# Mutating a minibinder against TFB5

A β-strand at a protein's surface poses two chemical problems for a binder: its backbone offers hydrogen bonds only in fixed directions, and the side chains around it must be matched in shape and polarity. Here the site lay on *Cucurbita* TFB5, a subunit of general transcription and DNA repair factor IIH, and the binder had 76 residues.

Target sequence: MVNAIKGLFISCDIPMGQFIINYNASLPASHRFIIHILDNTHMFVQPNVADMIRNAMSEFRDQNSYEKPT

Starting binder: SSPEDEAELQNLILNVKTAVVKENGGKPISIDAMAAKIKKKLQRGVDRIAKRKGKKAKVTVTPDKKDNIIEITVEV

Folding the sequences together gives this model.
Amino acid sequence: MVNAIKGLFISCDIPMGQFIINYNASLPASHRFIIHILDNTHMFVQPNVADMIRNAMSEFRDQNSYEKPT
Amino acid sequence: SSPEDEAELQNLILNVKTAVVKENGGKPISIDAMAAKIKKKLQRGVDRIAKRKGKKAKVTVTPDKKDNIIEITVEV
């Protein structure tokens, strides 16, 4: 039907990039989601993990930010 | 779709993203502006591939400022 290639391009800061790379490495190879690491702040990931990666990034930001009201 | 076709499109996507990142030279740029640059470059390359294969192509590039993510879909 459709020859589609999909993905999410993530643009982030260095600590977030390290978090994403480490998170991916903690998974079994069959569950890994990073398609390509362009550099420490730019990577291309599988689209099927969009909700998972967004949640993980949000939690990482919350843990590393004390400027926001709680 | 053939494995070679999918590999060609994926390489195009990666090359365009790399080129846009290098073109900004480390200067601040909004995620919306980056998405627009990616879409423009990607559309040109995808249209070339689609014409060669006798197909139509759809390129969707959607920025998400909250998460600083750009969603990319290429359909050929």

All structures and binding outcomes here were computed, with no affinity measurements behind them.

In the starting model, the binder's second strand paired with the target backbone from Asn3 to Ser11. Its first helix covered target Ile5, Phe9 and Phe44, while binder Asp64 and Asp67 formed salt bridges with target Arg54. Each round mutated the best design so far, the incumbent, and was judged against it.

## Round 1: glutamate 6 to isoleucine

With isoleucine at position 6, the binder was predicted to bind much like the incumbent, which stayed. Both side chains rested against target Ile5 from the first helix, so the more hydrophobic one found no new partner.

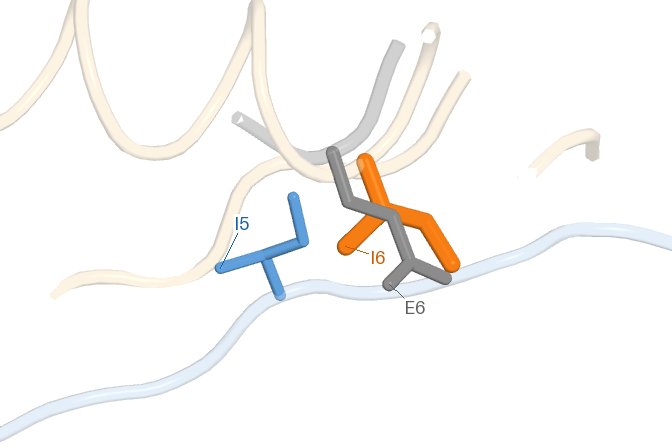
Glutamate 6 to isoleucine beside target Ile5, with the old side chain gray, the new one orange and the target blue. The close-ups each come from a single predicted structure, whose polar contacts are dashed; the description keeps to bonds found in a majority of the models.

## Round 2: serine 1 to isoleucine

Isoleucine at position 1 came out level in the prediction and was not kept. It still touched target Asn3 but could not form serine's hydrogen bond to it.

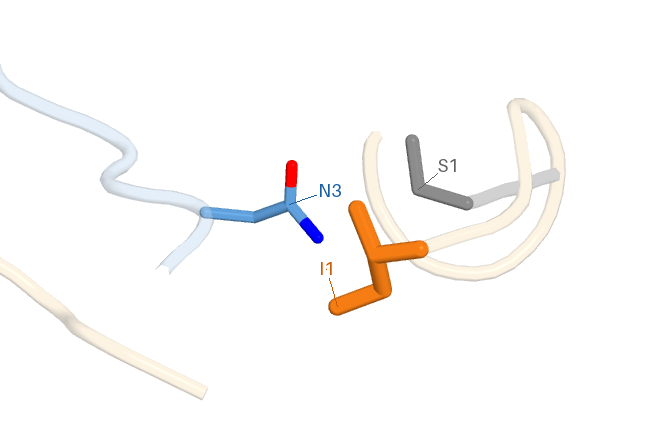
Serine 1 to isoleucine beside target Asn3.

## Round 3: serine 1 to threonine

Threonine at position 1 also left predicted affinity about unchanged and was set aside. Despite its hydroxyl, it too touched target Asn3 without the hydrogen bond, suggesting that this bond contributed little.

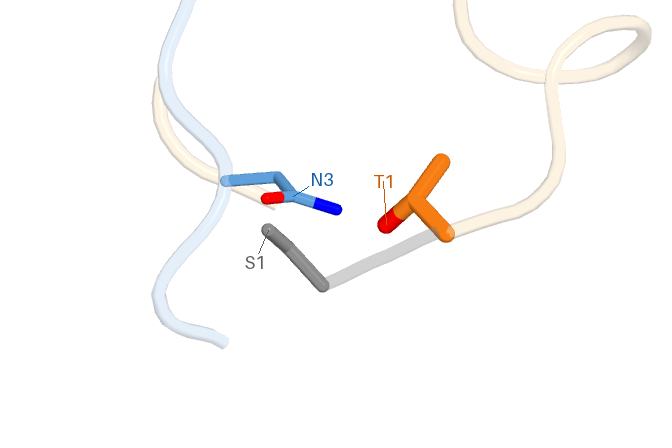
Serine 1 to threonine beside target Asn3.

## Round 4: valine 46 to alanine and valine 76 to isoleucine

Ala46 and Ile76 together appeared to improve modelled binding, and both were carried forward. Position 46, in the second helix, had no stable target contact before or after, and position 76 kept its backbone hydrogen bond to target Asn3. Binder Leu9 gained contact with that asparagine, while binder Leu14 left target Phe44 and binder Asp67 lost its salt bridge to target Arg61. These shifts did not clearly explain the gain.

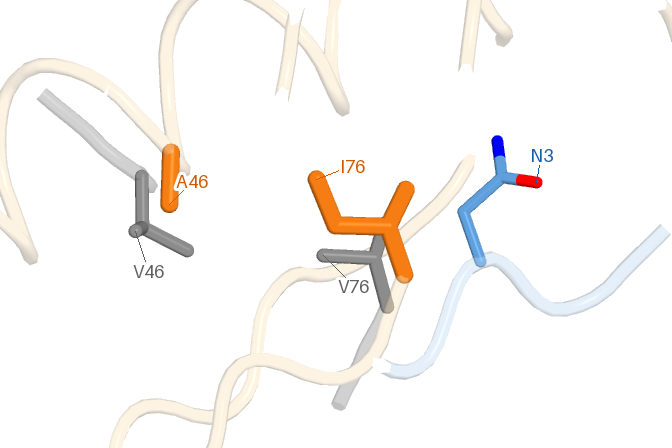
Valine 76 to isoleucine and valine 46 to alanine, with target Asn3.

## Round 5: isoleucine 72 to arginine

Arginine at position 72 was predicted to loosen binding and was rejected. Ile72 had made a backbone hydrogen bond to target Gly7 and leaned on target Phe44, whereas the mutant could not be placed reliably. A long, charged side chain probably suited this nonpolar neighborhood poorly.

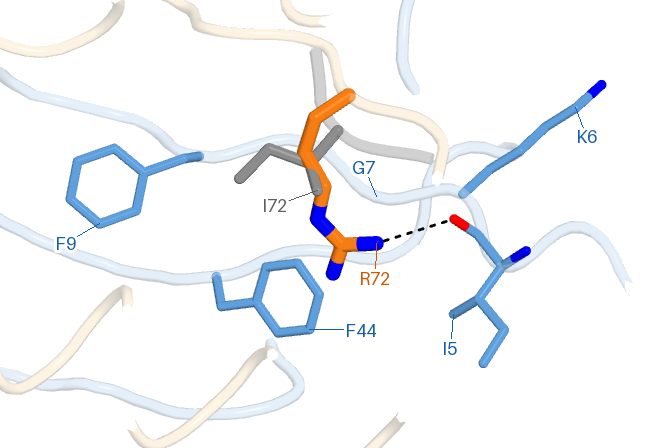
Isoleucine 72 to arginine among target Ile5, Lys6, Gly7, Phe9 and Phe44.

## Round 6: glutamate 71 to asparagine and glutamate 75 to aspartate

The design with Asn71 and Asp75 fell far behind the incumbent in the prediction and was dropped. Glu71 had lain against target Leu8, while Glu75 only grazed target Asn3 and Ala4. Both mutations shortened side chains on the pairing strand, and one removed a charge, but no dependable bound structure emerged to show which mattered.

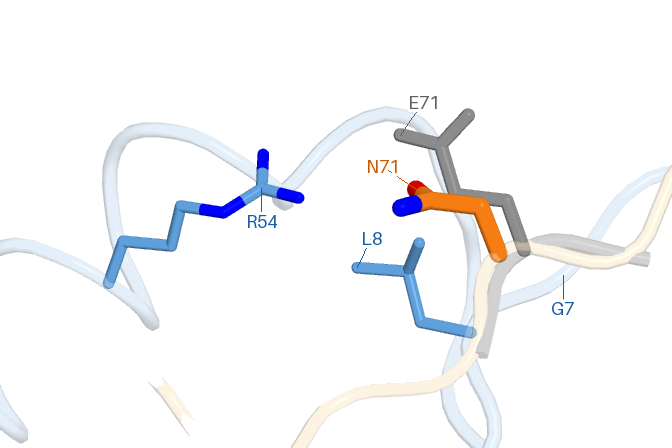
Glutamate 71 to asparagine near target Gly7, Leu8 and Arg54.

## Round 7: aspartate 5 to histidine and isoleucine 69 to leucine

His5 with Leu69 signalled a possible loss of computed affinity, and neither was kept. His5 settled against target Asn3, which aspartate had only brushed, but binder Leu9 lost its contact there. Leu69 retained isoleucine's packing with target Leu8 and Ile10 and added target Arg54. The contacts offered no clear cause for the decline.

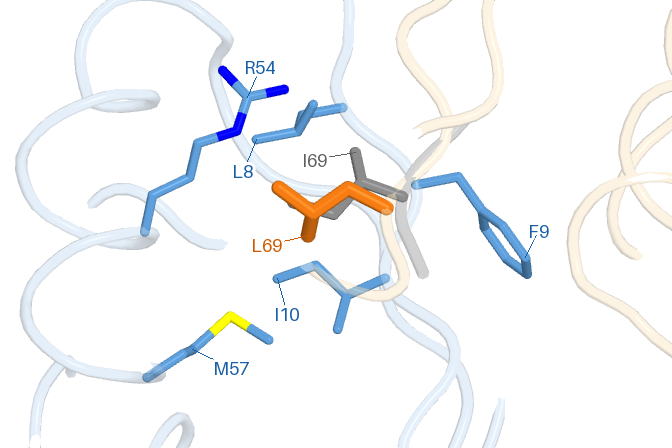
Isoleucine 69 to leucine among target Leu8, Phe9, Ile10, Arg54 and Met57.

## Round 8: lysine 39 to arginine

Arginine at position 39 appeared neutral in the model, so the incumbent stood. The exchange preserved a positive charge on the second helix, and neither residue steadily touched the target.

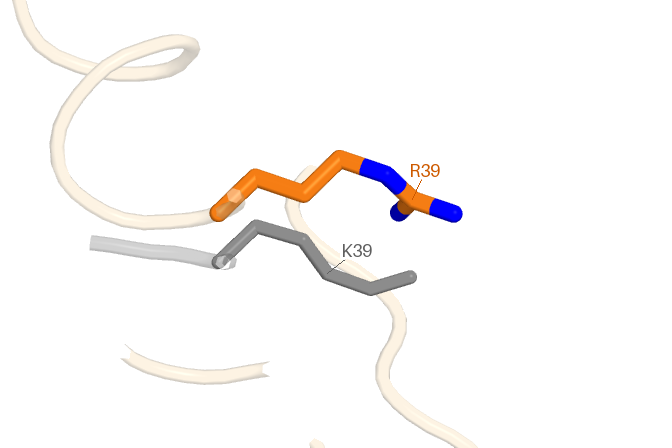
Lysine 39 to arginine, with no target residue near enough to draw.

## Round 9: glutamine 43 to arginine

Arginine at position 43 was predicted to tighten binding and entered the incumbent. Neither residue at this second-helix site made lasting target contact, so the effect was presumably indirect. On the first helix, Leu9 reached target Ala4, Gln10 hydrogen-bonded to target His36, and Ile13 packed against the same histidine. Binder Ile69 lost contact with target Ile10.

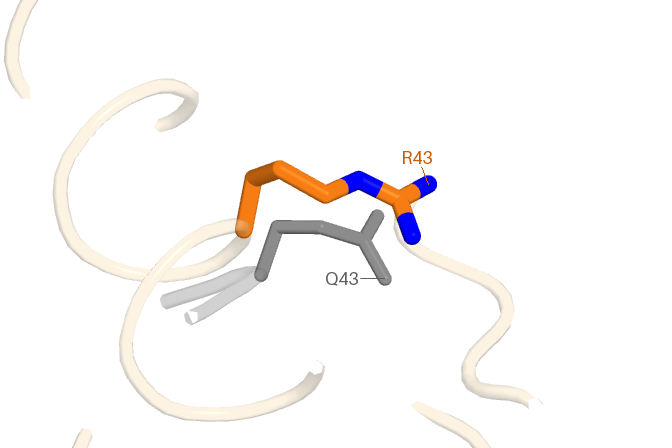
Glutamine 43 to arginine, with no target residue near enough to draw.

## Round 10: glutamine 10 to tyrosine and aspartate 64 to tryptophan

Tyr10 with Trp64 trailed the incumbent in predicted binding, and both were discarded. Tyrosine gave up glutamine's contacts with target Ile5 and His36 to pack against target Ile35 and hydrogen-bond to its backbone. Tryptophan, on the first strand, touched target Leu8, Ala50 and Arg54, but that arginine lost its salt bridges to both binder Asp64 and Glu71. The aromatic packing may not have repaid the lost polar interactions.

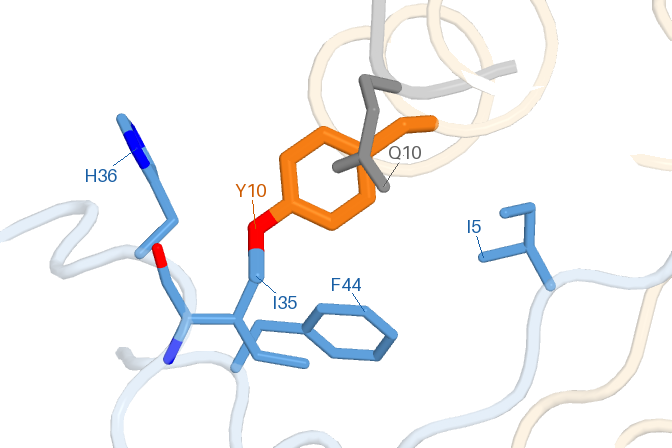
Glutamine 10 to tyrosine near target Ile5, Ile35, His36 and Phe44.

## Round 11: lysine 39 to arginine

Arginine at position 39, now alongside Arg43, again registered no clear change in computed affinity and was not retained. It still had no steady partner on the target.

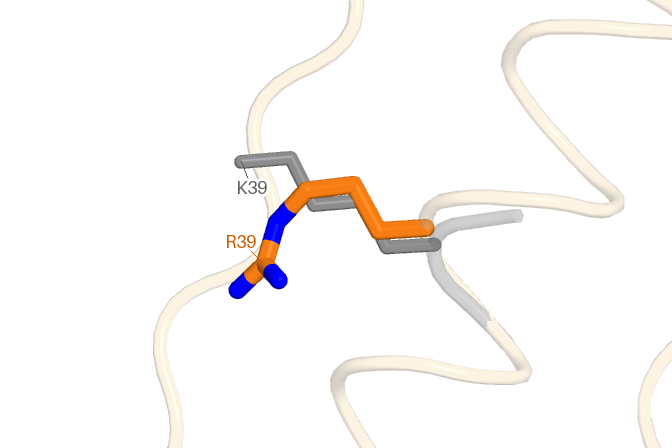
Lysine 39 to arginine, again with no target residue in range.

## Round 12: isoleucine 76 to valine

Restoring valine at position 76 appeared neutral for modelled binding, so Ile76 remained. Valine kept the backbone hydrogen bond to target Asn3 and also packed against it. Isoleucine's extra carbon therefore seemed dispensable in this background.

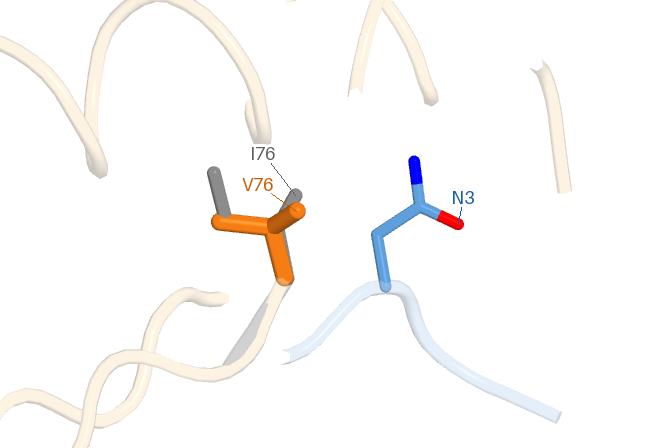
Isoleucine 76 to valine beside target Asn3.

## Round 13: lysine 17 to leucine

With leucine at position 17, the binder was predicted to bind far more tightly and became the incumbent. From the first helix, lysine had lain along target Leu38 and Asp39, hydrogen-bonding to the backbone of the former. Leucine instead nestled against target Phe9, Leu38 and Phe44. A branched hydrocarbon probably covered this hydrophobic cluster without the cost of shielding a charge from water.

Along the helix, binder Glu6, Leu14 and Val21 gained contacts with target Ile5, Phe44 and Phe9, respectively. Binder Gln10 and Ile13 lost their interactions with target His36, which evidently were not essential.

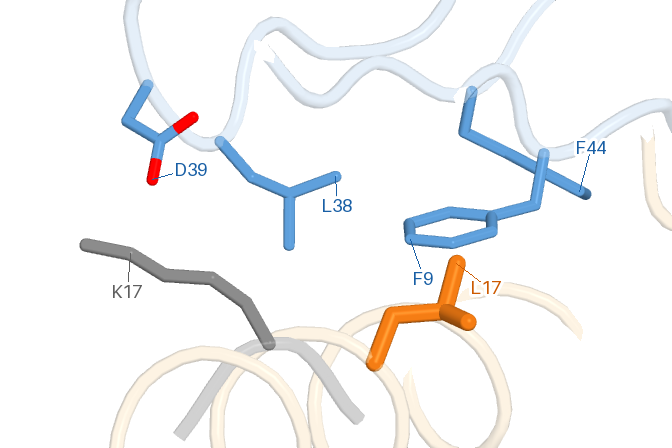
Lysine 17 to leucine among target Phe9, Leu38, Asp39 and Phe44.

## Round 14: valine 74 to histidine

Histidine at position 74 came out behind in the prediction and was rejected. It touched target Lys6 but lost valine's backbone hydrogen bond to target Ile5, and binder Glu6 and Leu9 also left that isoleucine. New interactions with target Lys6, including a salt bridge from binder Glu6, did not compensate. The larger, polar ring may have distorted the strand pairing.

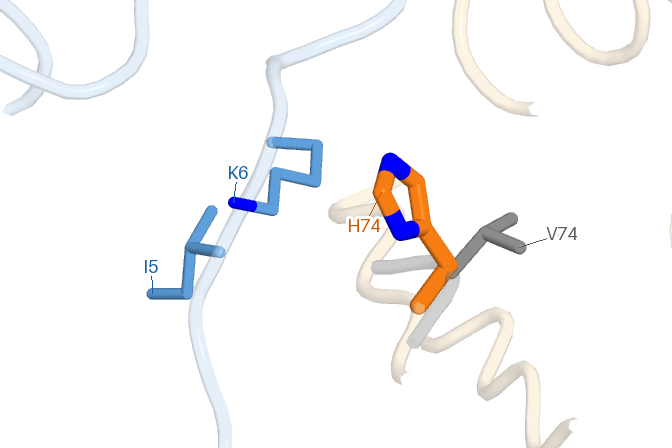
Valine 74 to histidine beside target Ile5 and Lys6.

## Round 15: aspartate 5 to glutamate and isoleucine 72 to serine

Glu5 with Ser72 pointed to a large loss of predicted affinity, and the incumbent stood. Glu5 gained packing and a hydrogen bond with target Asn3, and Ser72 preserved the backbone bond to target Gly7, but binder Leu17 lost target Leu38. Removing nonpolar bulk at position 72 was a plausible cause, consistent with round 5, although this round did not separate the two mutations.

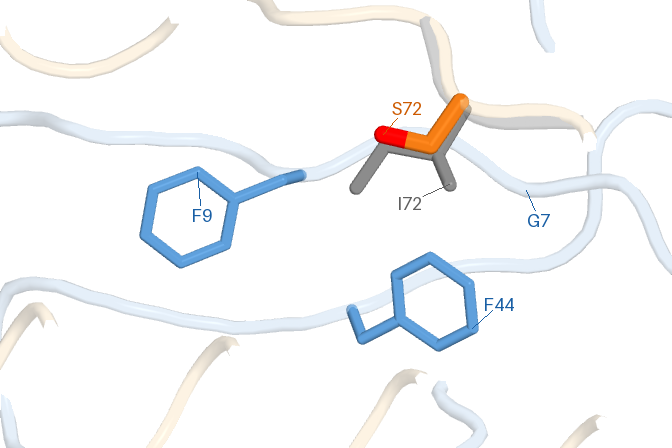
Isoleucine 72 to serine near target Gly7, Phe9 and Phe44.

## Round 16: isoleucine 70 to valine

Valine at position 70 appeared to leave modelled binding much as it was and was not adopted. Like isoleucine, it is β-branched and suits a strand, and it kept both the backbone hydrogen bond and the packing with target Phe9.

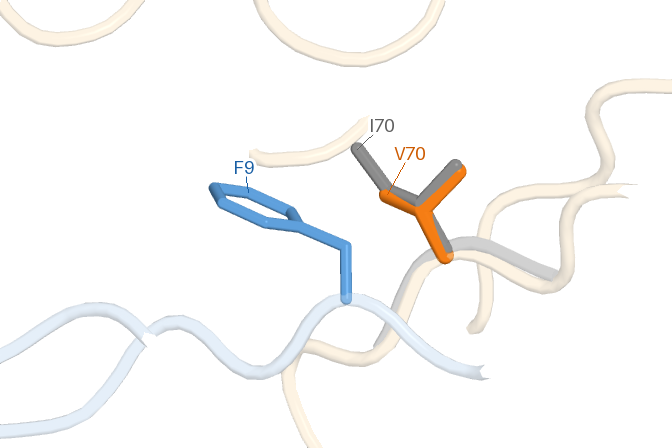
Isoleucine 70 to valine beside target Phe9.

## The final design and the target's preferences

The best design came from round 13 and was predicted to bind far better than the start. It combined lysine 17 to leucine, glutamine 43 to arginine, valine 46 to alanine and valine 76 to isoleucine.

Final binder: SSPEDEAELQNLILNVLTAVVKENGGKPISIDAMAAKIKKKLRRGADRIAKRKGKKAKVTVTPDKKDNIIEITVEI

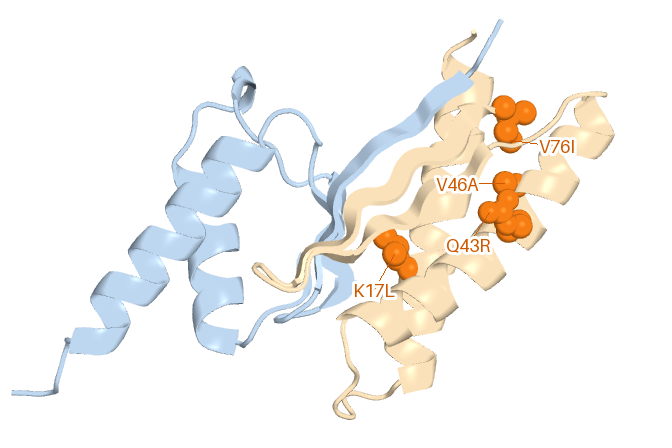
The final complex, with the target pale blue, the binder pale orange and side chains that differ from the start as orange spheres.

The predictions favored a binder strand that paired through positions 68, 70, 72, 74 and 76 with target Ser11, Phe9, Gly7, Ile5 and Asn3. Nonpolar, β-branched side chains suited most of it: isoleucine at 72, valine at 74, and either at 70 and 76. They also favored an aliphatic helix face, made of binder Leu9, Ile13, Leu14, Val21 and especially Leu17, over target Ile5, Phe9, Leu38 and Phe44. Acidic side chains at binder positions 64, 67 and 71 complemented target Arg54, and binder Arg43 seemed to help indirectly.

The predictions disfavored arginine at 72 and histidine at 74. On the weaker evidence of paired mutations, they also argued against serine at 72 and against removing the acids near target Arg54.